The target is bacterial toluene monooxygenase.

Target sequence: MTAAAEPQLVPLNAIFAEDFVQILVPVMSNNTVAELGEAIAHHVEGRRVPKRDLPKVVFHDGKRLDPSITVAEAGIGPLDHIRVEYSDDSREI

Starting antibody Fv, with its heavy chain (HC) and light chain (LC) each numbered sequentially: VH: EVQLVQSGAEVKKPGSSVKVSCKASGGTDPLYFISWVRQAPGQGLEWMGVIFPIFGITNYAQKFQGRVTITADESTSTAYMELSSLRSEDTAVYYCARGPLEVLAIHYWGQGTLVTVSS VL: NFMLTQPHSVSESPGKTVTISCTRSSGSFRIHLAQWYQQRPGSAPTTVIYENSIRRSGVPDRFSGSIDSSSNSASLTISGLKTEDEADYYCQSNDNPKLYLVFGGGTKLTVL

Backbone model:
Amino acid sequence: MTAAAEPQLVPLNAIFAEDFVQILVPVMSNNTVAELGEAIAHHVEGRRVPKRDLPKVVFHDGKRLDPSITVAEAGIGPLDHIRVEYSDDSREI
Amino acid sequence: EVQLVQSGAEVKKPGSSVKVSCKASGGTDPLYFISWVRQAPGQGLEWMGVIFPIFGITNYAQKFQGRVTITADESTSTAYMELSSLRSEDTAVYYCARGPLEVLAIHYWGQGTLVTVSS
Amino acid sequence: NFMLTQPHSVSESPGKTVTISCTRSSGSFRIHLAQWYQQRPGSAPTTVIYENSIRRSGVPDRFSGSIDSSSNSASLTISGLKTEDEADYYCQSNDNPKLYLVFGGGTKLTVL
């Protein structure tokens, strides 16, 4: 392609919420971080983790990612470690 | 639903190489791994290595590093294992094994290929 | 690196229940998971249990898998033993996320 590279499958080592099992999940390089979070959650919620109808938060290298950027824009590479959580509620003080 | 059919038995001389093929039928999901596992006569299963064809990623057991090459041709749904510098200890049945990516659990096994290394 | 240790052999009478153990030397089966394969004499292995406790399609429900975190062991339990269950049984696990698989030494099940 003259303007954009073709999307690539990116294998990720992921862990979701309170699950202990790391899983190998492929995503597309042009998926958004929000879509990445849902893809990882889909493998686990309703199975080893109770399903909760909440947005997912994605962490890479200990940093919370902007959900609107792509996997490629986030600099996520093959076999990178990804942690996904259900979005937190604010704690009352 | 996925069937793995391997190439036929081979007799090899020490120092030569062997290349075993593993053709898949019935599968439509491109997201899978192929492992190669061998079993010497009267012995247990021994993992040799893995390939993820869609990504071109391989990993080999340390024991076979430098002698084993695992490849795949997605256009023919065929994986290959080549073992070089053969010795009598390499006499074994060689299995291909396949499963989905998530946790590397084997779901399907080939029928096995006997490789005999003799002088 | 880790090792999987299985008993060399077990035996039990038809109709009875047998349990085959698999102990992991380091790392937890809660994290890395256990798989179980059956190999009848002269045949290729077949998968009976994966992800600790999930039966492969076509495997009778008298086969079950479990783990015990306190002993870091996995178990394959076969109830209502039949003579056709005579086989070698291998446990297998991986080293998440290192893309590395390890098999146990295998257990020969004899149905007397």
């Amino acid at each position: 392609m003259t303007a954009a590279a073709e999307p690539q499958l990116v294998p990720l080592n992921a862990i979701f919420a309170e699950d202990f099992v790391q899983i190998l999940v492929p995503v597309m390089s042009n998926n958004t971080v929000a879509e990445l979070g849902e893809a990882i959650a889909h493998h686990v919620e309703g199975r080893r983790v109770p399903k909760r109808d909440l947005p997912k938060v994605v962490f890479h290298d200990g940093k919370r990612l902007d959900p609107s950027i792509t996997v490629a824009e986030a600099g996520i590479g093959p076999l990178d470690h990804i942690r996904v959580e259900y979005s937190d509620d604010s704690r009352e003080i | 639903e996925v069937q793995l059919v391997q190439s036929g038995a081979e007799v090899k001389k020490p120092g030569s190489s062997v290349k075993v093929s593993c053709k898949a039928s019935g599968g439509t999901d491109p997201l899978y791994f192929i492992s190669w596992v061998r079993q010497a006569p009267g012995q247990g299963l021994e993992w040799m290595g893995v390939i993820f064809p869609i990504f071109g990623i391989t990993n080999y057991a340390q024991k076979f590093q430098g002698r084993v090459t695992i490849t795949a041709d997605e256009s023919t749904s065929t994986a290959y294992m080549e073992l070089s510098s053969l010795r009598s200890e390499d006499t074994a049945v060689y299995y291909c094994a396949r499963g989905p990516l998530e946790v590397l659990a084997i779901h399907y096994w080939g029928q096995g290929t006997l490789v005999t290394v003799s002088s | 690196n880790f090792m999987l240790t299985q008993p060399h052999s077990v035996s039990e009478s038809p109709g009875k229940t047998v349990t085959i153990s698999c102990t992991r030397s380091s790392g937890s089966f809660r994290i890395h998971l256990a798989q179980w394969y059956q190999q009848r004499p002269g045949s290729a292995p077949t998968t009976v249990i994966y992800e600790n406790s999930i039966r492969r399609s076509g495997v009778p429900d008298r086969f079950s898998g479990s783990i015990d975190s306190s002993s870091n062991s996995a178990s394959l339990t076969i109830s209502g033993l039949k003579t056709e269950d005579e086989a070698d049984y291998y446990c297998q696990s991986n080293d998440n996320p290192k893309l590395y698989l390890v098999f146990g030494g295998g257990t020969k099940l004899t149905v007397l």

All structures and binding changes here are computed predictions, not measurements.

With HC Phe55Asp in place in CDR-H2, predicted binding falls sharply. The phenylalanine rests against the target's Leu9, Pro11 and Pro26, whereas the variant has no reliable bound structure. A short, charged side chain probably makes a poor partner for this nonpolar patch. The starting sequence remains the working design.

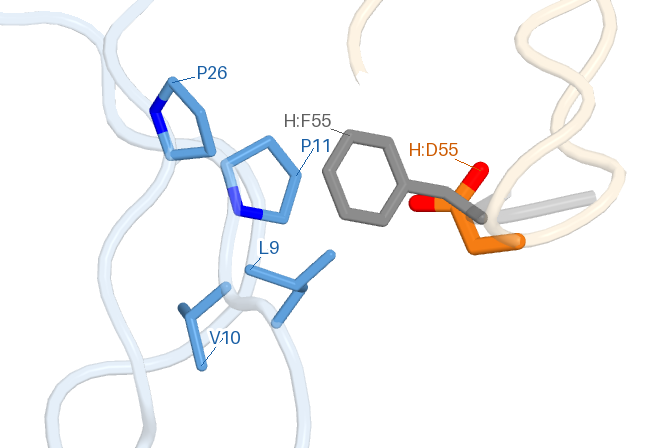
HC Phe55Asp is overlaid on the earlier design's pose, with the old side chain gray, the new one orange and target Leu9, Val10, Pro11 and Pro26 blue. Each close-up shows one of several predicted models, with close polar atoms joined by dashes; a bond that most other predictions lack is treated as absent in the text.

Pairing HC Val103Leu with LC Asn96Ser appears to have no real effect on predicted binding. In CDR-H3, leucine settles against target Ile23, which valine only grazes. In CDR-L3, serine stays as peripheral as asparagine, brushing target Asn13 and Gln22. Neither swap is kept.

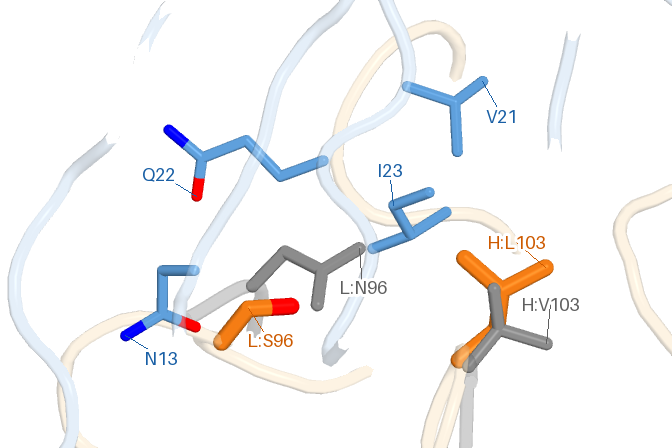
HC Val103Leu and LC Asn96Ser are shown with target Asn13, Val21, Gln22 and Ile23.

Against the working design, HC Phe55Leu with LC Glu51Thr is predicted to give a far poorer binder. One swap takes the aromatic ring off the nonpolar patch, and the other removes the CDR-L2 charge that pairs with target Arg48. The variant cannot be placed confidently, and either loss could be responsible.

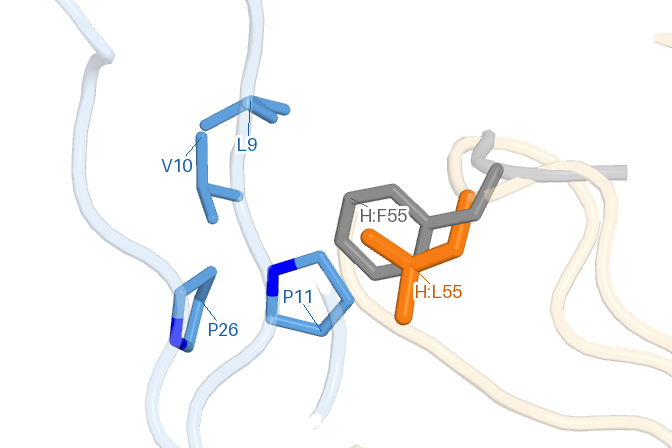
HC Phe55Leu is overlaid on the earlier pose beside target Leu9, Pro11 and Pro26.

With HC Glu102Thr in CDR-H3, computed binding stays about level. The side chain trades packing against target Ile23 for packing against His43. The hydrogen bond to target Leu24 runs between backbones and survives, which may explain the tolerance. Glutamate stays.

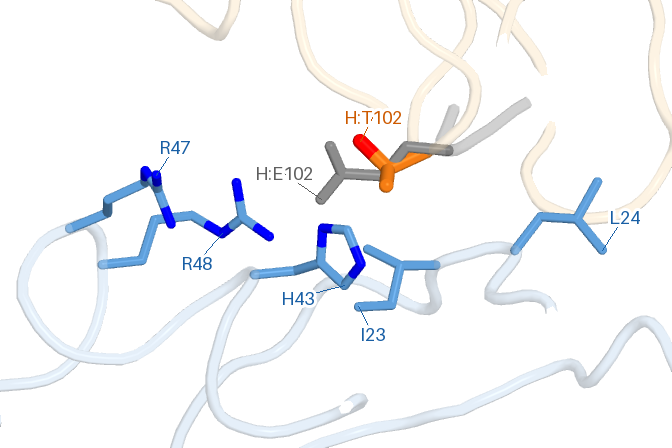
HC Glu102Thr is shown with target Ile23, Leu24, His43, Arg47 and Arg48.

LC Leu33Lys appears to impair modelled binding severely. This CDR-L1 leucine lies against target Val21, and with lysine no dependable complex emerges. The likely problem is the cost of pulling a charge out of water into a hydrophobic contact.

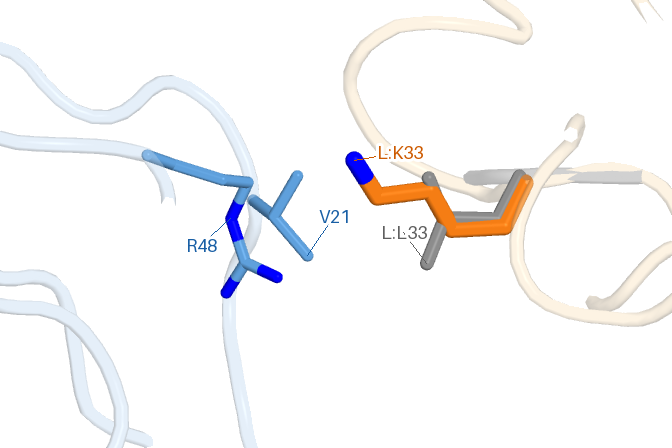
LC Leu33Lys is overlaid on the earlier pose beside target Val21 and Arg48.

LC Pro97Ser is predicted to make a better binder than the working design. Proline's packing against target Asn13 and His81 gives way to light contact, but its CDR-L3 neighbors, LC Asn96 and Lys98, gain hydrogen bonds to target Gln22. Removing the rigid ring may let the loop settle more favorably. The swap is carried forward.

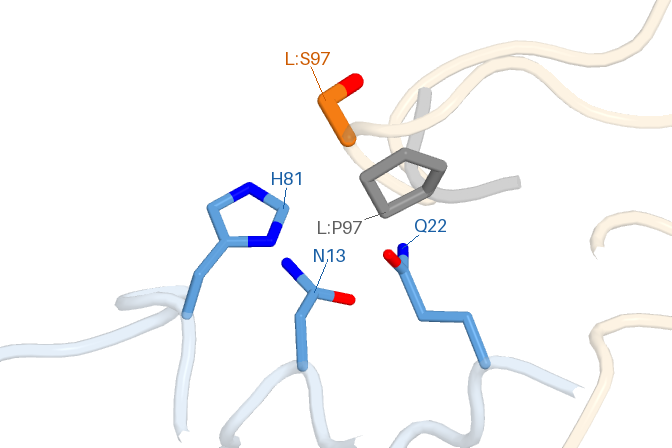
LC Pro97Ser is shown with target Asn13, Gln22 and His81.

With HC Leu101Gly in CDR-H3, predicted binding falls. Leucine leans on target Leu24, which glycine hardly reaches. HC Glu102 also loses its packing against target Ile23, and the new bonds to target Gln22 are only partly replaced. Glycine's flexibility may unsettle the interface beyond its own position.

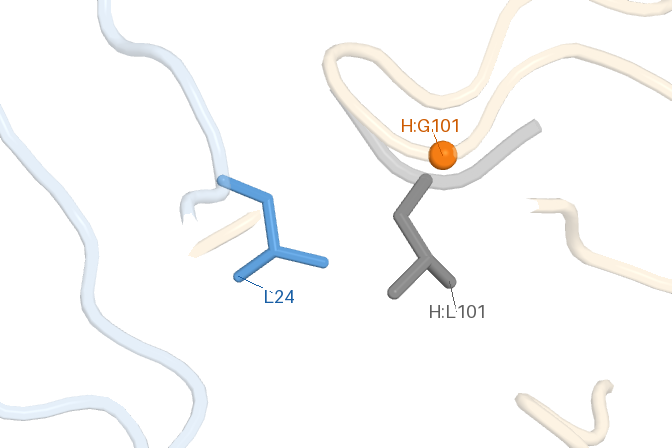
HC Leu101Gly is shown with target Leu24.

LC His32Asn appears to improve computed binding greatly. This CDR-L1 histidine has no lasting contact with the target, and asparagine only skims target Gln22, so direct contacts do not explain the size of the gain. Asparagine joins the working design.

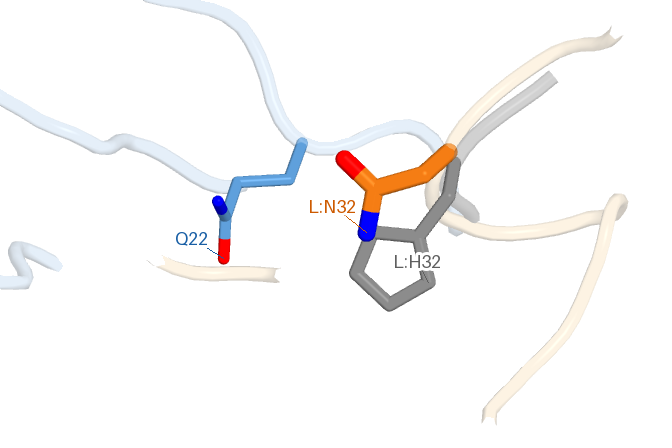
LC His32Asn is shown with target Gln22.

Against the updated design, HC Leu31Phe is predicted to leave binding essentially unchanged. The CDR-H1 ring keeps leucine's contact with target Pro26 and reaches Leu9, while HC Leu101 closes in on target Leu24. The extra packing brings no clear benefit, so leucine stays.

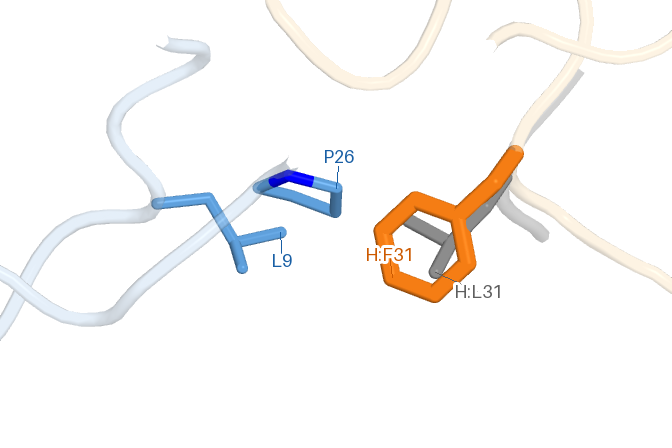
HC Leu31Phe is shown with target Leu9 and Pro26.

With HC His107Lys and LC Ile31Val in place, expected binding holds roughly steady. Neither residue at HC 107, in CDR-H3, engages the target consistently. LC 31, in CDR-L1, forms a backbone-to-backbone hydrogen bond with target Gln22, which valine preserves. Neither swap is adopted.

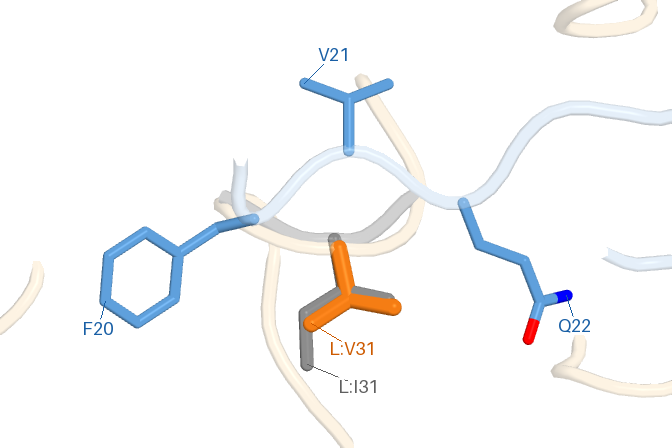
LC Ile31Val is shown with target Phe20, Val21 and Gln22.

Combining LC Ile31Tyr with LC Ser97Met appears to weaken predicted binding. Tyrosine adds packing against target Phe20 and Gln22, and methionine also meets Gln22. However, the bond from serine's backbone to target Asn13 disappears, as does the one from LC Lys98 to Gln22. These losses may outweigh the gains, though the two swaps cannot be judged separately here.

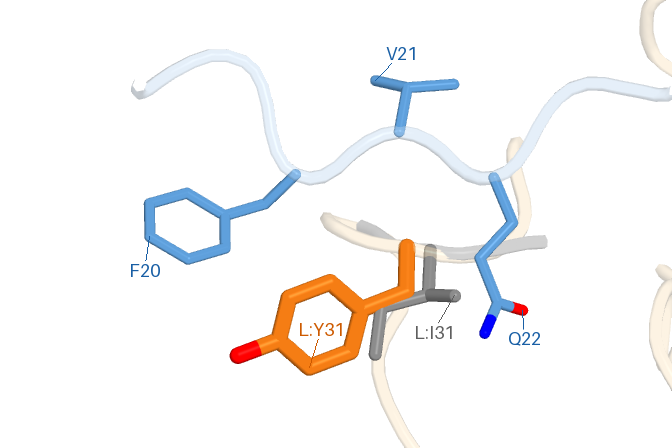
LC Ile31Tyr is shown with target Phe20, Val21 and Gln22.

Against the working design, HC Leu101Gln plus LC Ser97Tyr is predicted to give a much poorer binder. Both new side chains make only glancing contact. The hydrogen bonds from LC 97 to target Asn13 and from LC Lys98 to target Gln22 are lost, and HC Ile57 no longer presses on target Leu79. Bulk at LC 97 may disturb the loop, but the glutamine could also contribute.

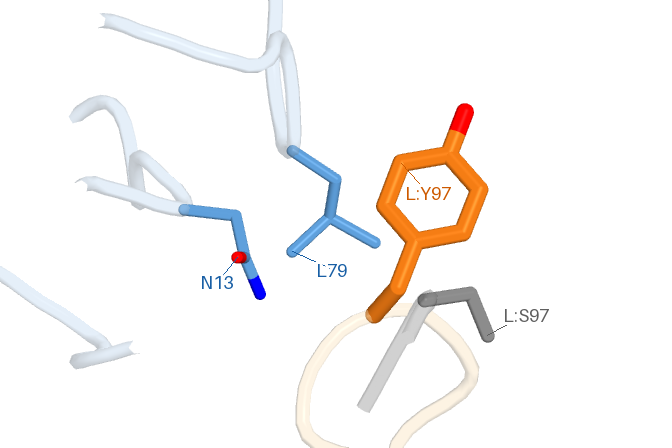
LC Ser97Tyr is shown with target Asn13 and Leu79.

With LC Ile31Met, modelled binding stays about level. Like valine, methionine keeps the backbone bond to target Gln22 and adds no firm contact. The working design is unchanged.

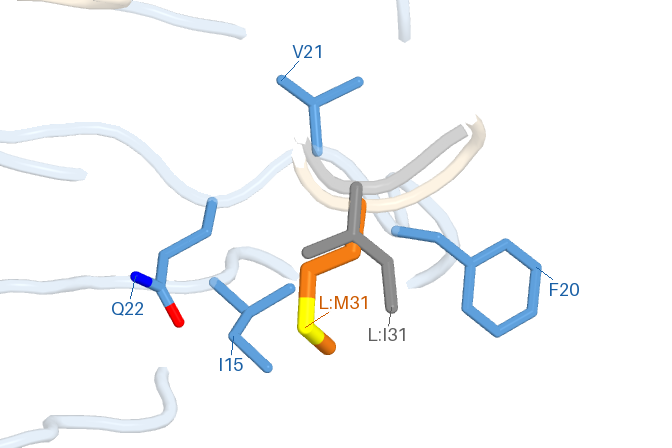
LC Ile31Met is shown with target Ile15, Phe20, Val21 and Gln22.

LC Asn32Leu together with LC Glu51Gln appears to impair predicted binding badly, leaving no trustworthy bound structure. In the working design, these residues only brush target Gln22 and Arg48, respectively. Losing a small polar side chain or a negative charge near arginine could matter, but such faint contacts do not settle the cause.

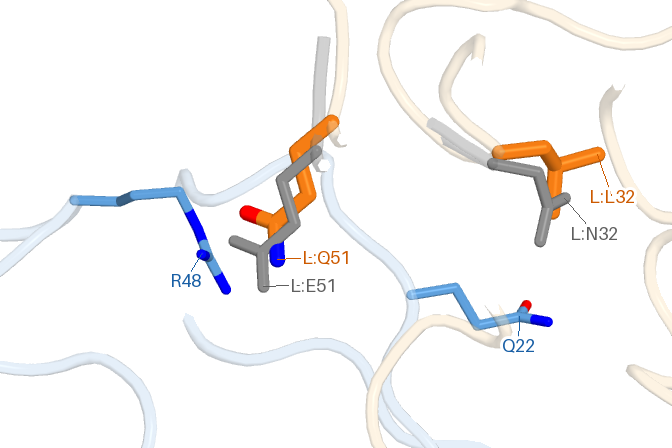
LC Asn32Leu and LC Glu51Gln are shown with target Gln22 and Arg48.

LC Ile31Phe is predicted to make a poorer binder than the working design. The backbone bond to target Gln22 persists and the ring adds packing against target Phe20, so the contacts offer no clear explanation. Alongside the tyrosine variant, this suggests that aromatic rings fit this position poorly.

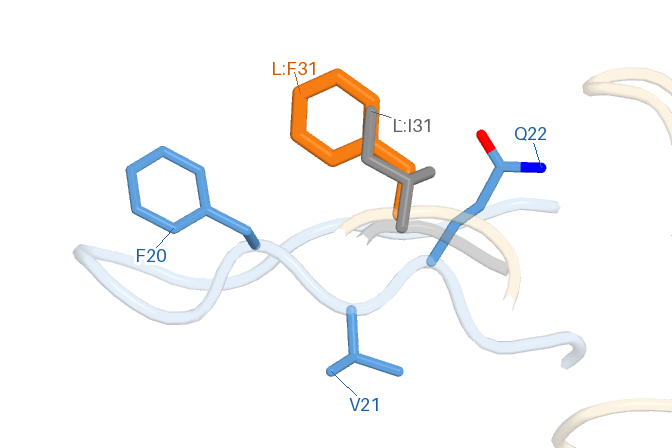
LC Ile31Phe is shown with target Phe20, Val21 and Gln22.

With HC Phe52Leu and LC Ile31Arg in place, predicted binding rises. Arginine keeps the backbone bond, lies along target Ile15 and Gln22, and adds a hydrogen bond to Gln22, as suits a long side chain with a polar tip. In CDR-H2, leucine largely gives up phenylalanine's contact with target Leu24, which HC Leu104 now meets. LC Glu51 also regains its salt bridge to target Arg48. Both swaps are kept, and neither can be credited alone.

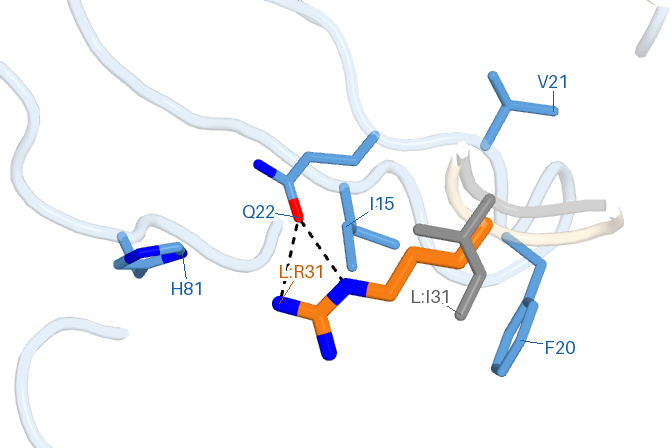
LC Ile31Arg is shown with target Ile15, Phe20, Val21, Gln22 and His81.

LC Ser97Leu appears to reduce computed binding. Leucine nestles against target Asn13, Gln22 and His81, but the backbone bond to Asn13 goes. LC Arg31 also loses its contact with target Ile15 and its side-chain bond to Gln22. Added bulk here seems to cost more in the surrounding network than it returns in packing.

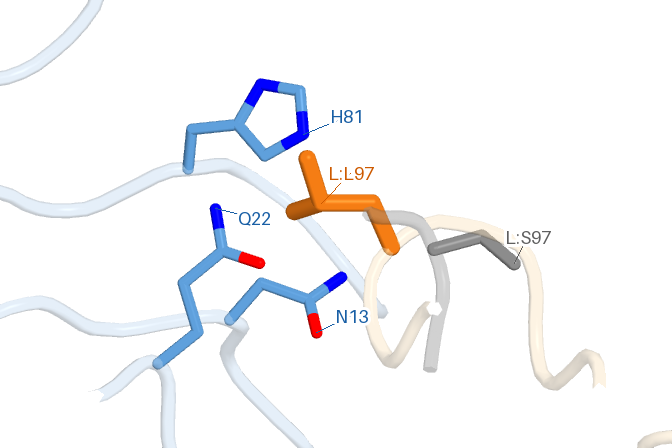
LC Ser97Leu is shown with target Asn13, Gln22 and His81.

Against the current working design, HC Glu102Thr is predicted to leave a far poorer binder. Glutamate now makes a hydrogen bond to target His43 and a salt bridge to Arg47, and threonine keeps only the Ile23 and Leu24 contacts. LC Arg31's packing and LC Ser97's bond are lost too. The same swap was probably harmless earlier because glutamate's side chain had not yet engaged those polar partners.

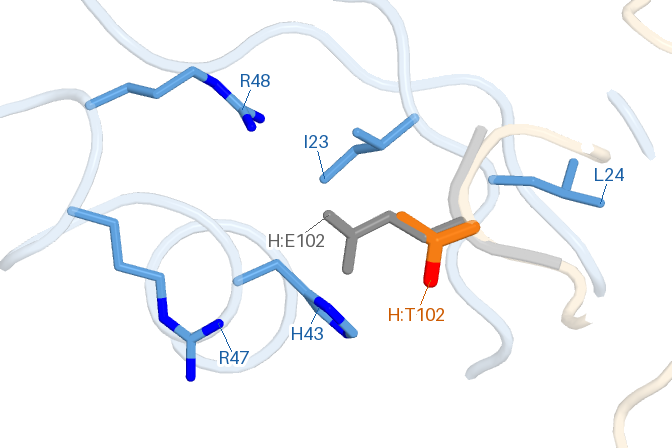
HC Glu102Thr is shown beside target Ile23, Leu24, His43, Arg47 and Arg48.

The best design overall carries HC Phe52Leu, LC Ile31Arg, LC His32Asn and LC Pro97Ser. It is predicted to bind far better than the start, with a confidently modelled interface.

Final sequence: VH: EVQLVQSGAEVKKPGSSVKVSCKASGGTDPLYFISWVRQAPGQGLEWMGVILPIFGITNYAQKFQGRVTITADESTSTAYMELSSLRSEDTAVYYCARGPLEVLAIHYWGQGTLVTVSS VL: NFMLTQPHSVSESPGKTVTISCTRSSGSFRRNLAQWYQQRPGSAPTTVIYENSIRRSGVPDRFSGSIDSSSNSASLTISGLKTEDEADYYCQSNDNSKLYLVFGGGTKLTVL

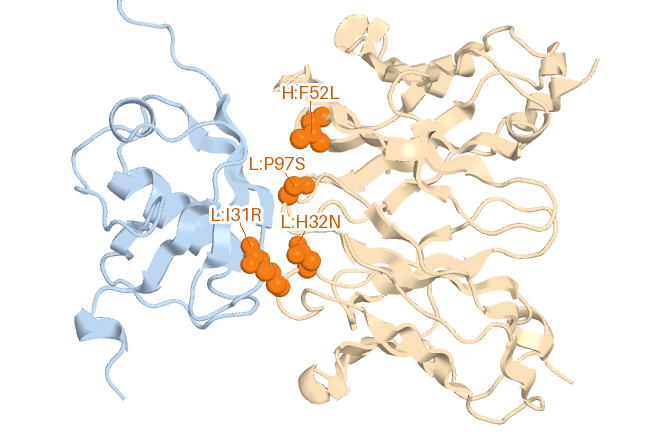
The final complex shows the target in pale blue and the binder in pale orange, with side chains that differ from the start as orange spheres.

For this target, the predictions favor hydrophobic side chains on the nonpolar surfaces. HC Phe55 covers target Leu9, Pro11 and Pro26, and LC Leu33 covers target Val21. Further packing comes from HC Leu31 on target Pro26, HC Leu104 on target Leu24, LC Arg30 on target Phe20, and HC Ile57 and LC Leu99 on target Leu79.

They also favor a hydrogen-bond network around target Gln22 and Asn13, with a small serine at LC 97 between Asn96 and Lys98, and asparagine nearby at LC 32. Arginine suits LC 31, at least alongside HC Leu52, while valine and methionine do about as well there as isoleucine. Glutamates at HC 102 and LC 51 complement the target's Arg47 and Arg48.

The predictions argue against charge at HC 55 or LC 33, glycine at HC 101, aromatic rings at LC 31, proline or bulky residues at LC 97, and removing HC Glu102 once its polar contacts have formed. Extra packing alone does not improve predicted binding in these variants, so check any larger side chain for the hydrogen bonds it might displace.